The target is an HPt domain-containing protein from Pseudomonadaceae.

Target sequence: MNEIHLDRDVLSTLKEVMEDGYLELLDTFLNDSEARLRVLHEARDAERLSATAHSFKGSSSNMGAIRLAELCGELEQRAKQPSLGGIEKLVSEIDSEFAHVRNLCREERESFHC

Starting minibinder sequence: SIPQRLIILAVRYGPEGAVQPSARAYRRARKRSSKAAAERAFYRVMRRNAEKKPDTDEVREIFELLAQA

A model of the two together, with the target as the first chain:
Amino acid sequence: MNEIHLDRDVLSTLKEVMEDGYLELLDTFLNDSEARLRVLHEARDAERLSATAHSFKGSSSNMGAIRLAELCGELEQRAKQPSLGGIEKLVSEIDSEFAHVRNLCREERESFHC
Amino acid sequence: SIPQRLIILAVRYGPEGAVQPSARAYRRARKRSSKAAAERAFYRVMRRNAEKKPDTDEVREIFELLAQA
Repeated sequence: MNEIHLDRDVLSTLKEVMEDGYLELLDTFLNDSEARLRVLHEARDAERLSATAHSFKGSSSNMGAIRLAELCGELEQRAKQPSLGGIEKLVSEIDSEFAHVRNLCREERESFHC
Repeated sequence: SIPQRLIILAVRYGPEGAVQPSARAYRRARKRSSKAAAERAFYRVMRRNAEKKPDTDEVREIFELLAQA
């Protein structure tokens, strides 16, 4: 299940293509994700939740964070429904999944030598 | 470099699933070709997927301009 948290084949390819820019890519993803997660916790309306979940899903998918992207996709769809029941639990699940992804990305940063 | 900036933009603003097919194309090409040729395959696939489902018109225009260069 480590591949569902972070697809190492995707990251290995990005590392080869990005060369010296790989650390910037990892930091950009992590910083954007932290900001988006704060919005998910603070947002009080469906439009902001849906838009933030949509962008979080896209970036997570492109970095190989497959489960995080799935959870964000679920939140995006849930936010479009008339009722926001269950949103807090889903945001908590996203929070927990991002903690896994963050730890794996930090390991990537520490192992990178340029 | 401009190609690396394009990847960062795709991660920040691009459509879901742009990178995984691109990574597969890179790995396939890398087995048979130089790194430079594999990089071109990566960008070609990423651009095509971004054009099919762009998150913004600005991202699509950036990819299209780079395709003409």

All structures and binding outcomes here are computational estimates, and none has been measured.

## Design 1: Lys31→Arg

Problem: The binder's Lys31, in helix 2, has no steady target contact. Does Lys31→Arg matter?

Solution: Predicted binding is about the same, so lysine stays. Arginine finds no lasting partner either.

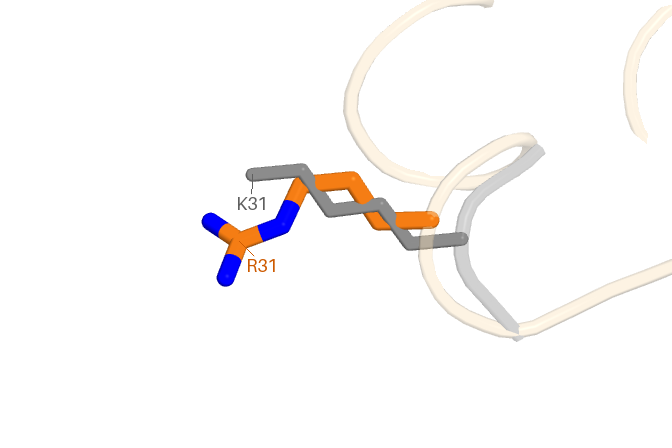
Lys31→Arg, with the old side chain gray and the new orange; target residues, blue in other close-ups, are too distant to appear. Dashes in these pictures mark polar contacts in a single prediction; the text goes by what most predictions agree on, which may be fewer bonds.

## Design 2: Gly14→Ser

Problem: Binder loop residue Gly14 grazes the target's Gly58 and Asn62. What does Gly14→Ser do?

Solution: The calculation disfavors it. Serine brushes only Asn62, and the loop may need glycine's small size or backbone freedom.

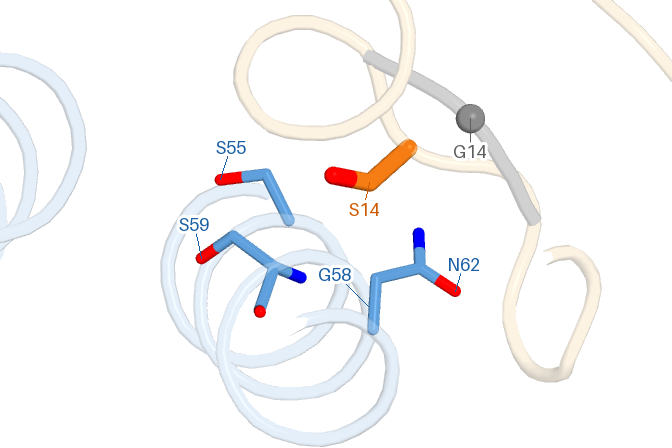
Gly14→Ser beside target Ser55, Gly58, Ser59 and Asn62.

## Design 3: Val19→Asn

Problem: Val19, in binder helix 2, rests against target Leu14 and Asn62, hydrogen-bonding to the latter through its backbone. How does Val19→Asn fare?

Solution: It is predicted to bind more weakly. Asparagine keeps these contacts and adds a hydrogen bond to Asn62's backbone, which probably fails to repay the cost of placing a polar amide against leucine.

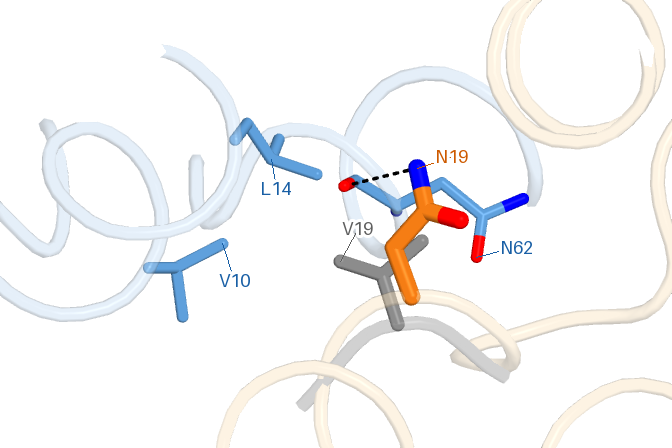
Val19→Asn with target Val10, Leu14 and Asn62.

## Design 4: Tyr26→Asn

Problem: Tyr26, in binder helix 2, lies against target Thr13, Glu16 and Val17 and hydrogen-bonds to that glutamate. What follows from Tyr26→Asn?

Solution: A far weaker binder is expected. The variant cannot be placed reliably on the target, so its contacts are unknown. Presumably a short amide cannot replace the ring's broad surface.

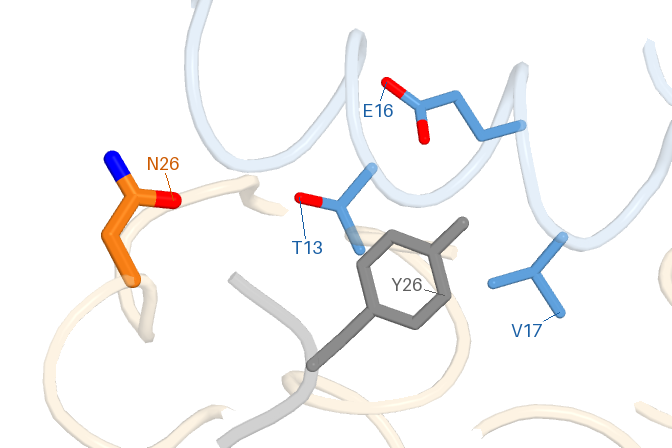
Tyr26→Asn, laid onto the earlier pose, with target Thr13, Glu16 and Val17.

## Design 5: Ile7→Tyr

Problem: Ile7, in binder helix 1, nestles against target Val17, Met18 and Leu25. How does Ile7→Tyr compare?

Solution: It is far inferior by the score. Tyrosine reaches target Leu14 but loses Leu25, while binder Gln4 stops packing against Met18. The ring seems to fit this hydrophobic patch poorly.

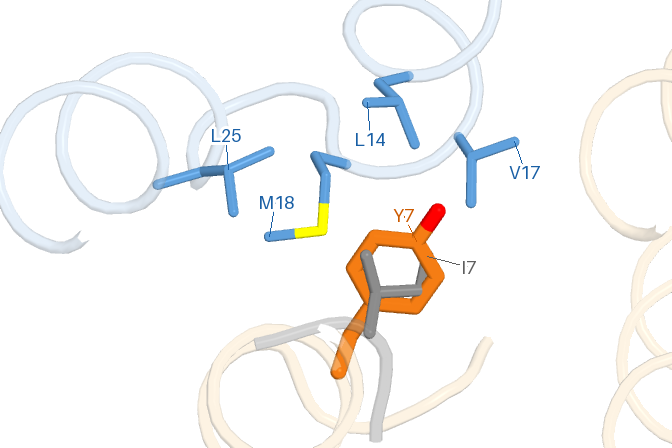
Ile7→Tyr among target Leu14, Val17, Met18 and Leu25.

## Design 6: Arg5→Gln

Problem: Arg5, in binder helix 1, lacks a consistent target partner. What does Arg5→Gln change?

Solution: The calculation has no real preference, and arginine stays. Glutamine hydrogen-bonds to target Glu24, perhaps gaining little over bonding with water.

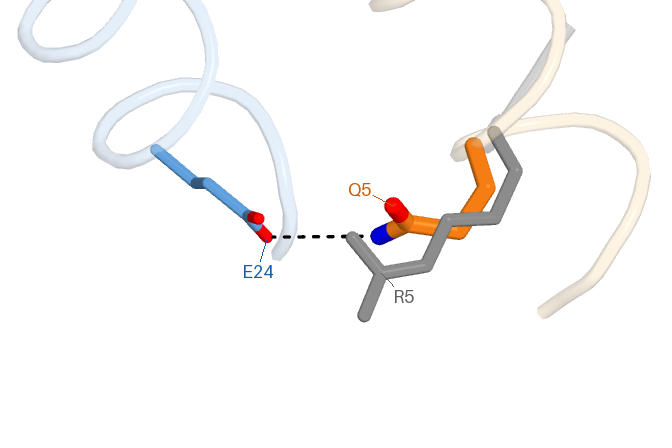
Arg5→Gln near target Glu24.

## Design 7: Glu39→Trp

Problem: Glu39, in binder helix 3, sits near the target's Glu19, another negative charge. What happens with Glu39→Trp?

Solution: Predicted binding weakens. Tryptophan removes the like-charge pairing and meets target Val17, but binder Tyr26 no longer packs against target Glu16. Its bulk may disturb the neighboring fit.

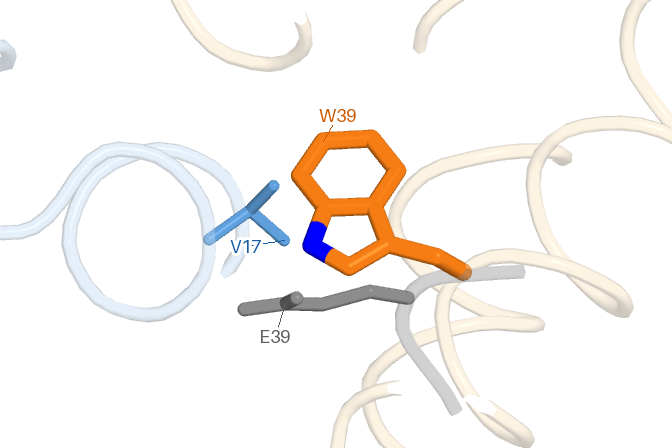
Glu39→Trp beside target Val17, with the old binder laid onto the new pose.

## Design 8: Ala18→Leu

Problem: Ala18, in binder helix 2, hydrogen-bonds through its backbone to target Asn62. Does Ala18→Leu make a difference?

Solution: It is predicted to bind far more tightly and becomes the best design so far. The backbone bond persists, binder Val11 gains a backbone hydrogen bond to target Ser59, and binder Arg30 forms a salt bridge with target Glu16. Leucine adds no contact itself, so its effect may be indirect.

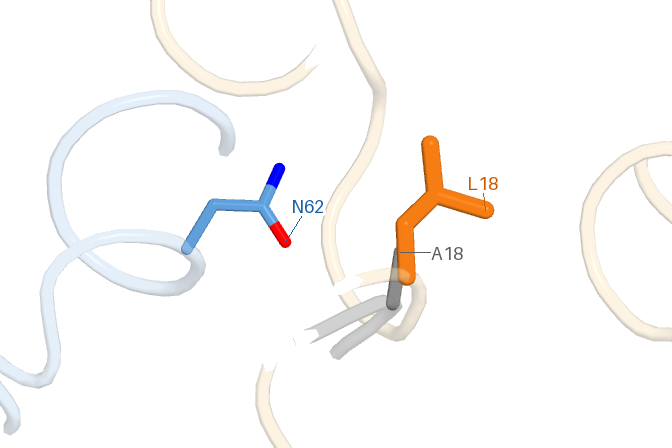
Ala18→Leu beside target Asn62.

## Design 9: Val11→Glu

Problem: With Leu18 carried forward, Val11 in binder helix 1 touches target Leu25, Phe29, Asn62 and Met63, and its backbone bonds to Ser59. What comes of Val11→Glu?

Solution: The calculation strongly disfavors it. Glutamate loses those contacts, pairing with target Arg36 while lying near the like-charged Asp32. The largely nonpolar site probably cannot accommodate a charge.

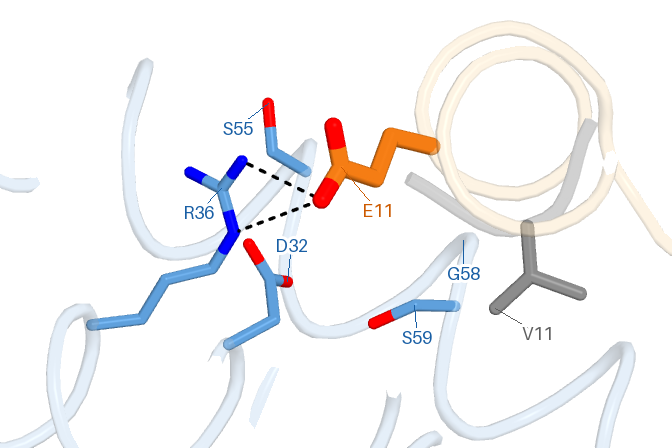
Val11→Glu with target Asp32, Arg36 and Ser59, the old binder laid onto the new pose.

## Design 10: Lys35→His

Problem: Lys35, in binder helix 3, hydrogen-bonds to the backbone of target Glu16 and forms a salt bridge with Glu19. How does Lys35→His rank?

Solution: It is about level by the score and is not kept. Histidine retains the hydrogen bond alone, suggesting that the salt bridge is dispensable.

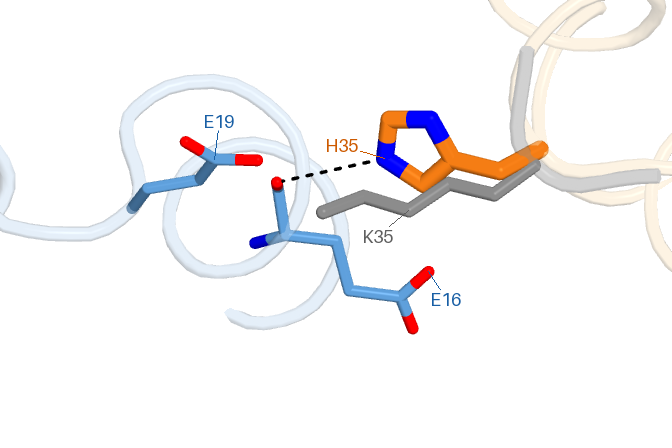
Lys35→His with target Glu16 and Glu19.

## Design 11: Tyr43→Phe

Problem: Tyr43, in binder helix 3, only skims target Val17. What is the effect of Tyr43→Phe?

Solution: Expected binding hardly changes, so tyrosine remains. Phenylalanine settles against Val17, but neither that contact nor the lost hydroxyl appears decisive.

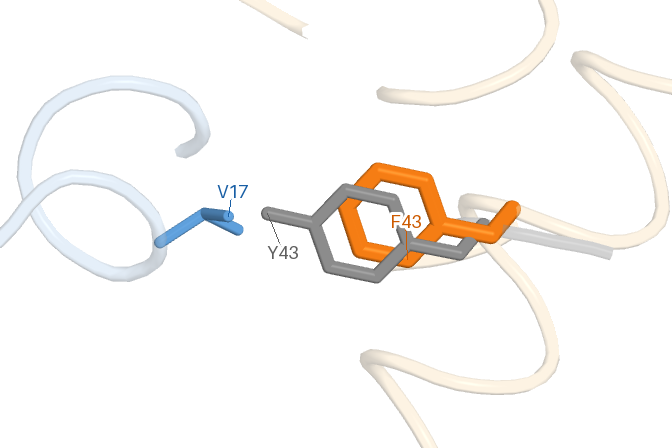
Tyr43→Phe near target Val17.

## Design 12: Ile8→Arg

Problem: Ile8, in binder helix 1, leans on target Met18 and Glu24. Where does Ile8→Arg lead?

Solution: The two are comparable by the score, and isoleucine stays. Arginine keeps the Met18 contact, possibly through its hydrocarbon stem, but forms no salt bridge with Glu24.

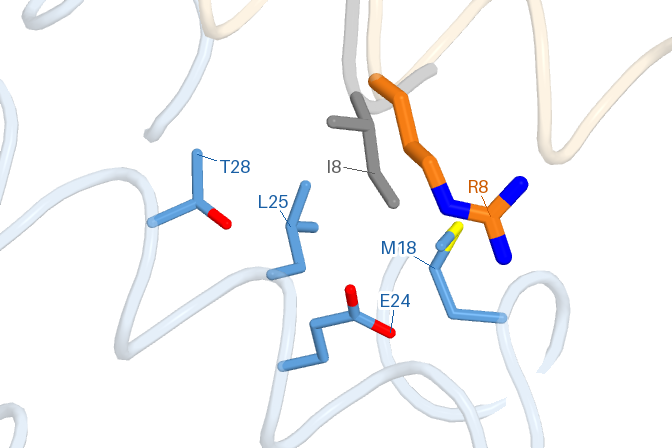
Ile8→Arg with target Met18, Glu24, Leu25 and Thr28.

## Design 13: Gln20→Val

Problem: Gln20, in binder helix 2, hydrogen-bonds to target Ser61. What does Gln20→Val bring?

Solution: A stronger binder is expected, and Val20 joins Leu18 in the best design so far. Valine packs against target Val10 and Asn62, while binder Arg24 gains a salt bridge with target Asp9. These gains plausibly outweigh the lost hydrogen bond and reduced packing on target Thr13 and Leu14.

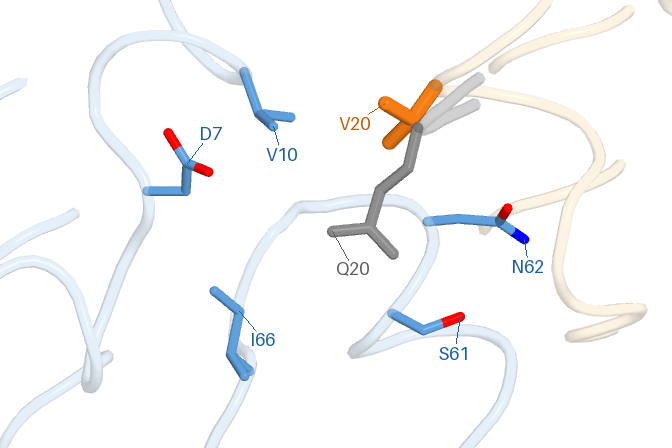
Gln20→Val with target Val10, Ser61 and Asn62.

## Design 14: Lys31→Arg

Problem: In this background, binder Lys31 still has no stable target contact. How does Lys31→Arg do now?

Solution: Predicted binding is essentially unchanged, and the mutation is left out. Arginine merely grazes target Glu16, apparently too lightly to count.

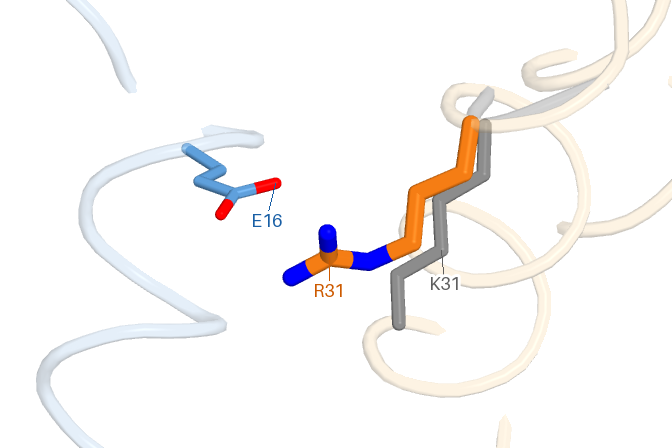
Lys31→Arg near target Glu16.

## Design 15: Arg12→Asn

Problem: Arg12, in binder helix 1, touches target Thr28, forms a salt bridge with Asp32 and bonds through its backbone to Arg36. What about Arg12→Asn?

Solution: This design is inferior by the score. Only the backbone bond survives, likely because asparagine lacks arginine's reach and charge.

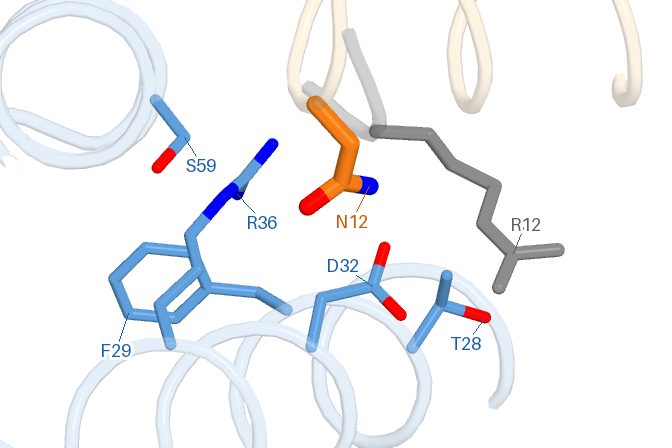
Arg12→Asn with target Thr28, Asp32 and Arg36.

## Design 16: Arg27→Trp

Problem: Arg27, in binder helix 2, forms salt bridges with target Asp9 and Glu16, hydrogen-bonds to Ser12 and Thr13, and lies along Thr13 and Glu16. How does Arg27→Trp perform?

Solution: Weaker binding is predicted. Tryptophan preserves the packing but none of the polar links, and binder Arg24 also loses its bridge to Asp9. This acidic patch seems to prefer a positive partner.

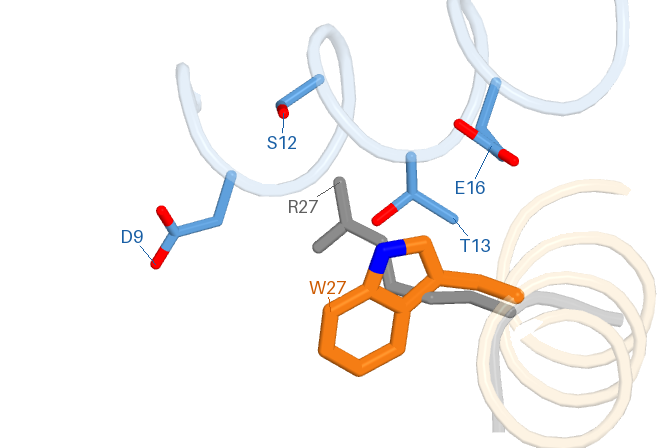
Arg27→Trp with target Asp9, Ser12, Thr13 and Glu16.

## Design 17: Pro15→Leu

Problem: The backbone of binder loop residue Pro15 hydrogen-bonds to target Asn62. What results from Pro15→Leu?

Solution: The calculation favors it, making this the best design so far. Leucine keeps the bond, and the binder's Glu16 now meets target Gly58, although binder Val19 loses its backbone bond to Asn62. The contacts offer no clear explanation; removing proline's constraint may let the loop settle differently.

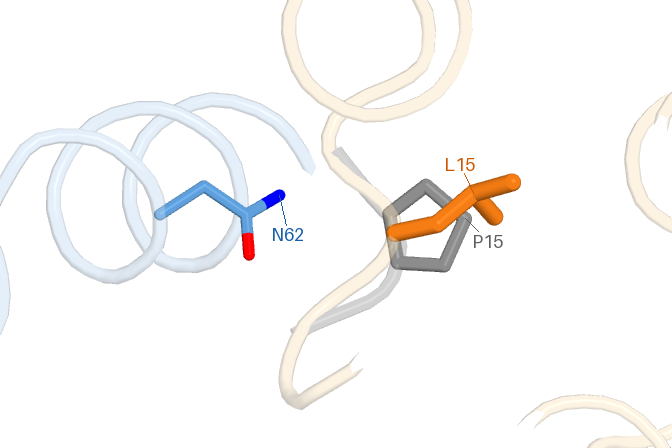
Pro15→Leu beside target Asn62.

## Design 18: Ile7→Arg

Problem: Binder Ile7 now contacts target Leu14, Val17, Met18 and Leu25. What does Ile7→Arg do?

Solution: It is predicted to bind far more weakly. Arginine holds only Val17 and Met18. As with tyrosine, a larger, more polar side chain probably matches this patch less well than isoleucine.

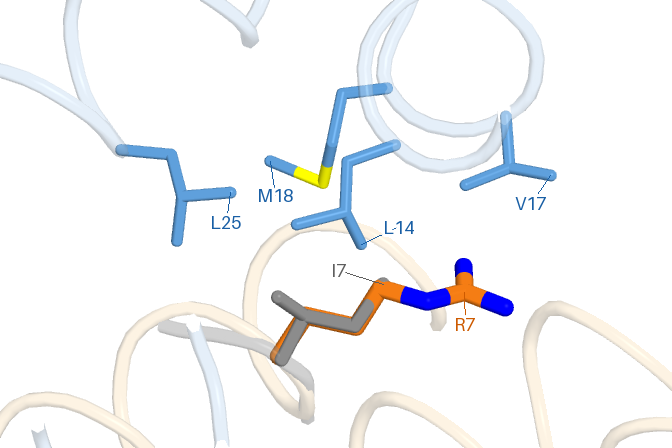
Ile7→Arg among target Leu14, Val17, Met18 and Leu25.

## What the predictions favor

The best design overall carries Pro15→Leu + Ala18→Leu + Gln20→Val and is expected to be a far stronger binder than the starting sequence.

Final sequence: SIPQRLIILAVRYGLEGLVVPSARAYRRARKRSSKAAAERAFYRVMRRNAEKKPDTDEVREIFELLAQA

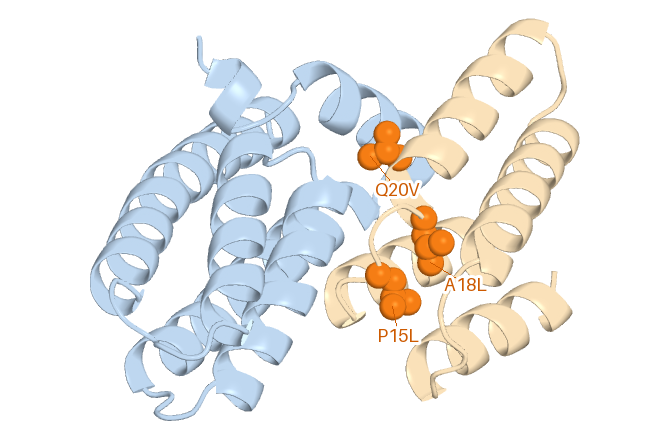
The final complex, with the target pale blue, the binder pale orange and the side chains that differ from the start as orange spheres.

The predictions favor compact hydrophobic side chains at binder positions 7 and 11, covering the target's Leu14, Val17, Met18, Leu25, Phe29 and Met63. They prefer valine to an amide at binder positions 19 and 20, and tyrosine at 26, against target Glu16 and Val17. Around this packing, binder Arg12 and Arg27 supply long, positive partners for target Asp32 and Asp9.

Near target Asn62, the calculation favors glycine at binder position 14 and leucines at 15 and 18, possibly for their effects on backbone placement. Binder positions 5, 8, 31, 35 and 43 tolerate the mutations tried.

The predictions argue against charge at binder positions 7 and 11, bulky rings at 7, 27 and 39, and short amides at 12 and 26. In these designs, an added hydrogen bond or salt bridge does not make up for placing a polar group on a nonpolar part of the target.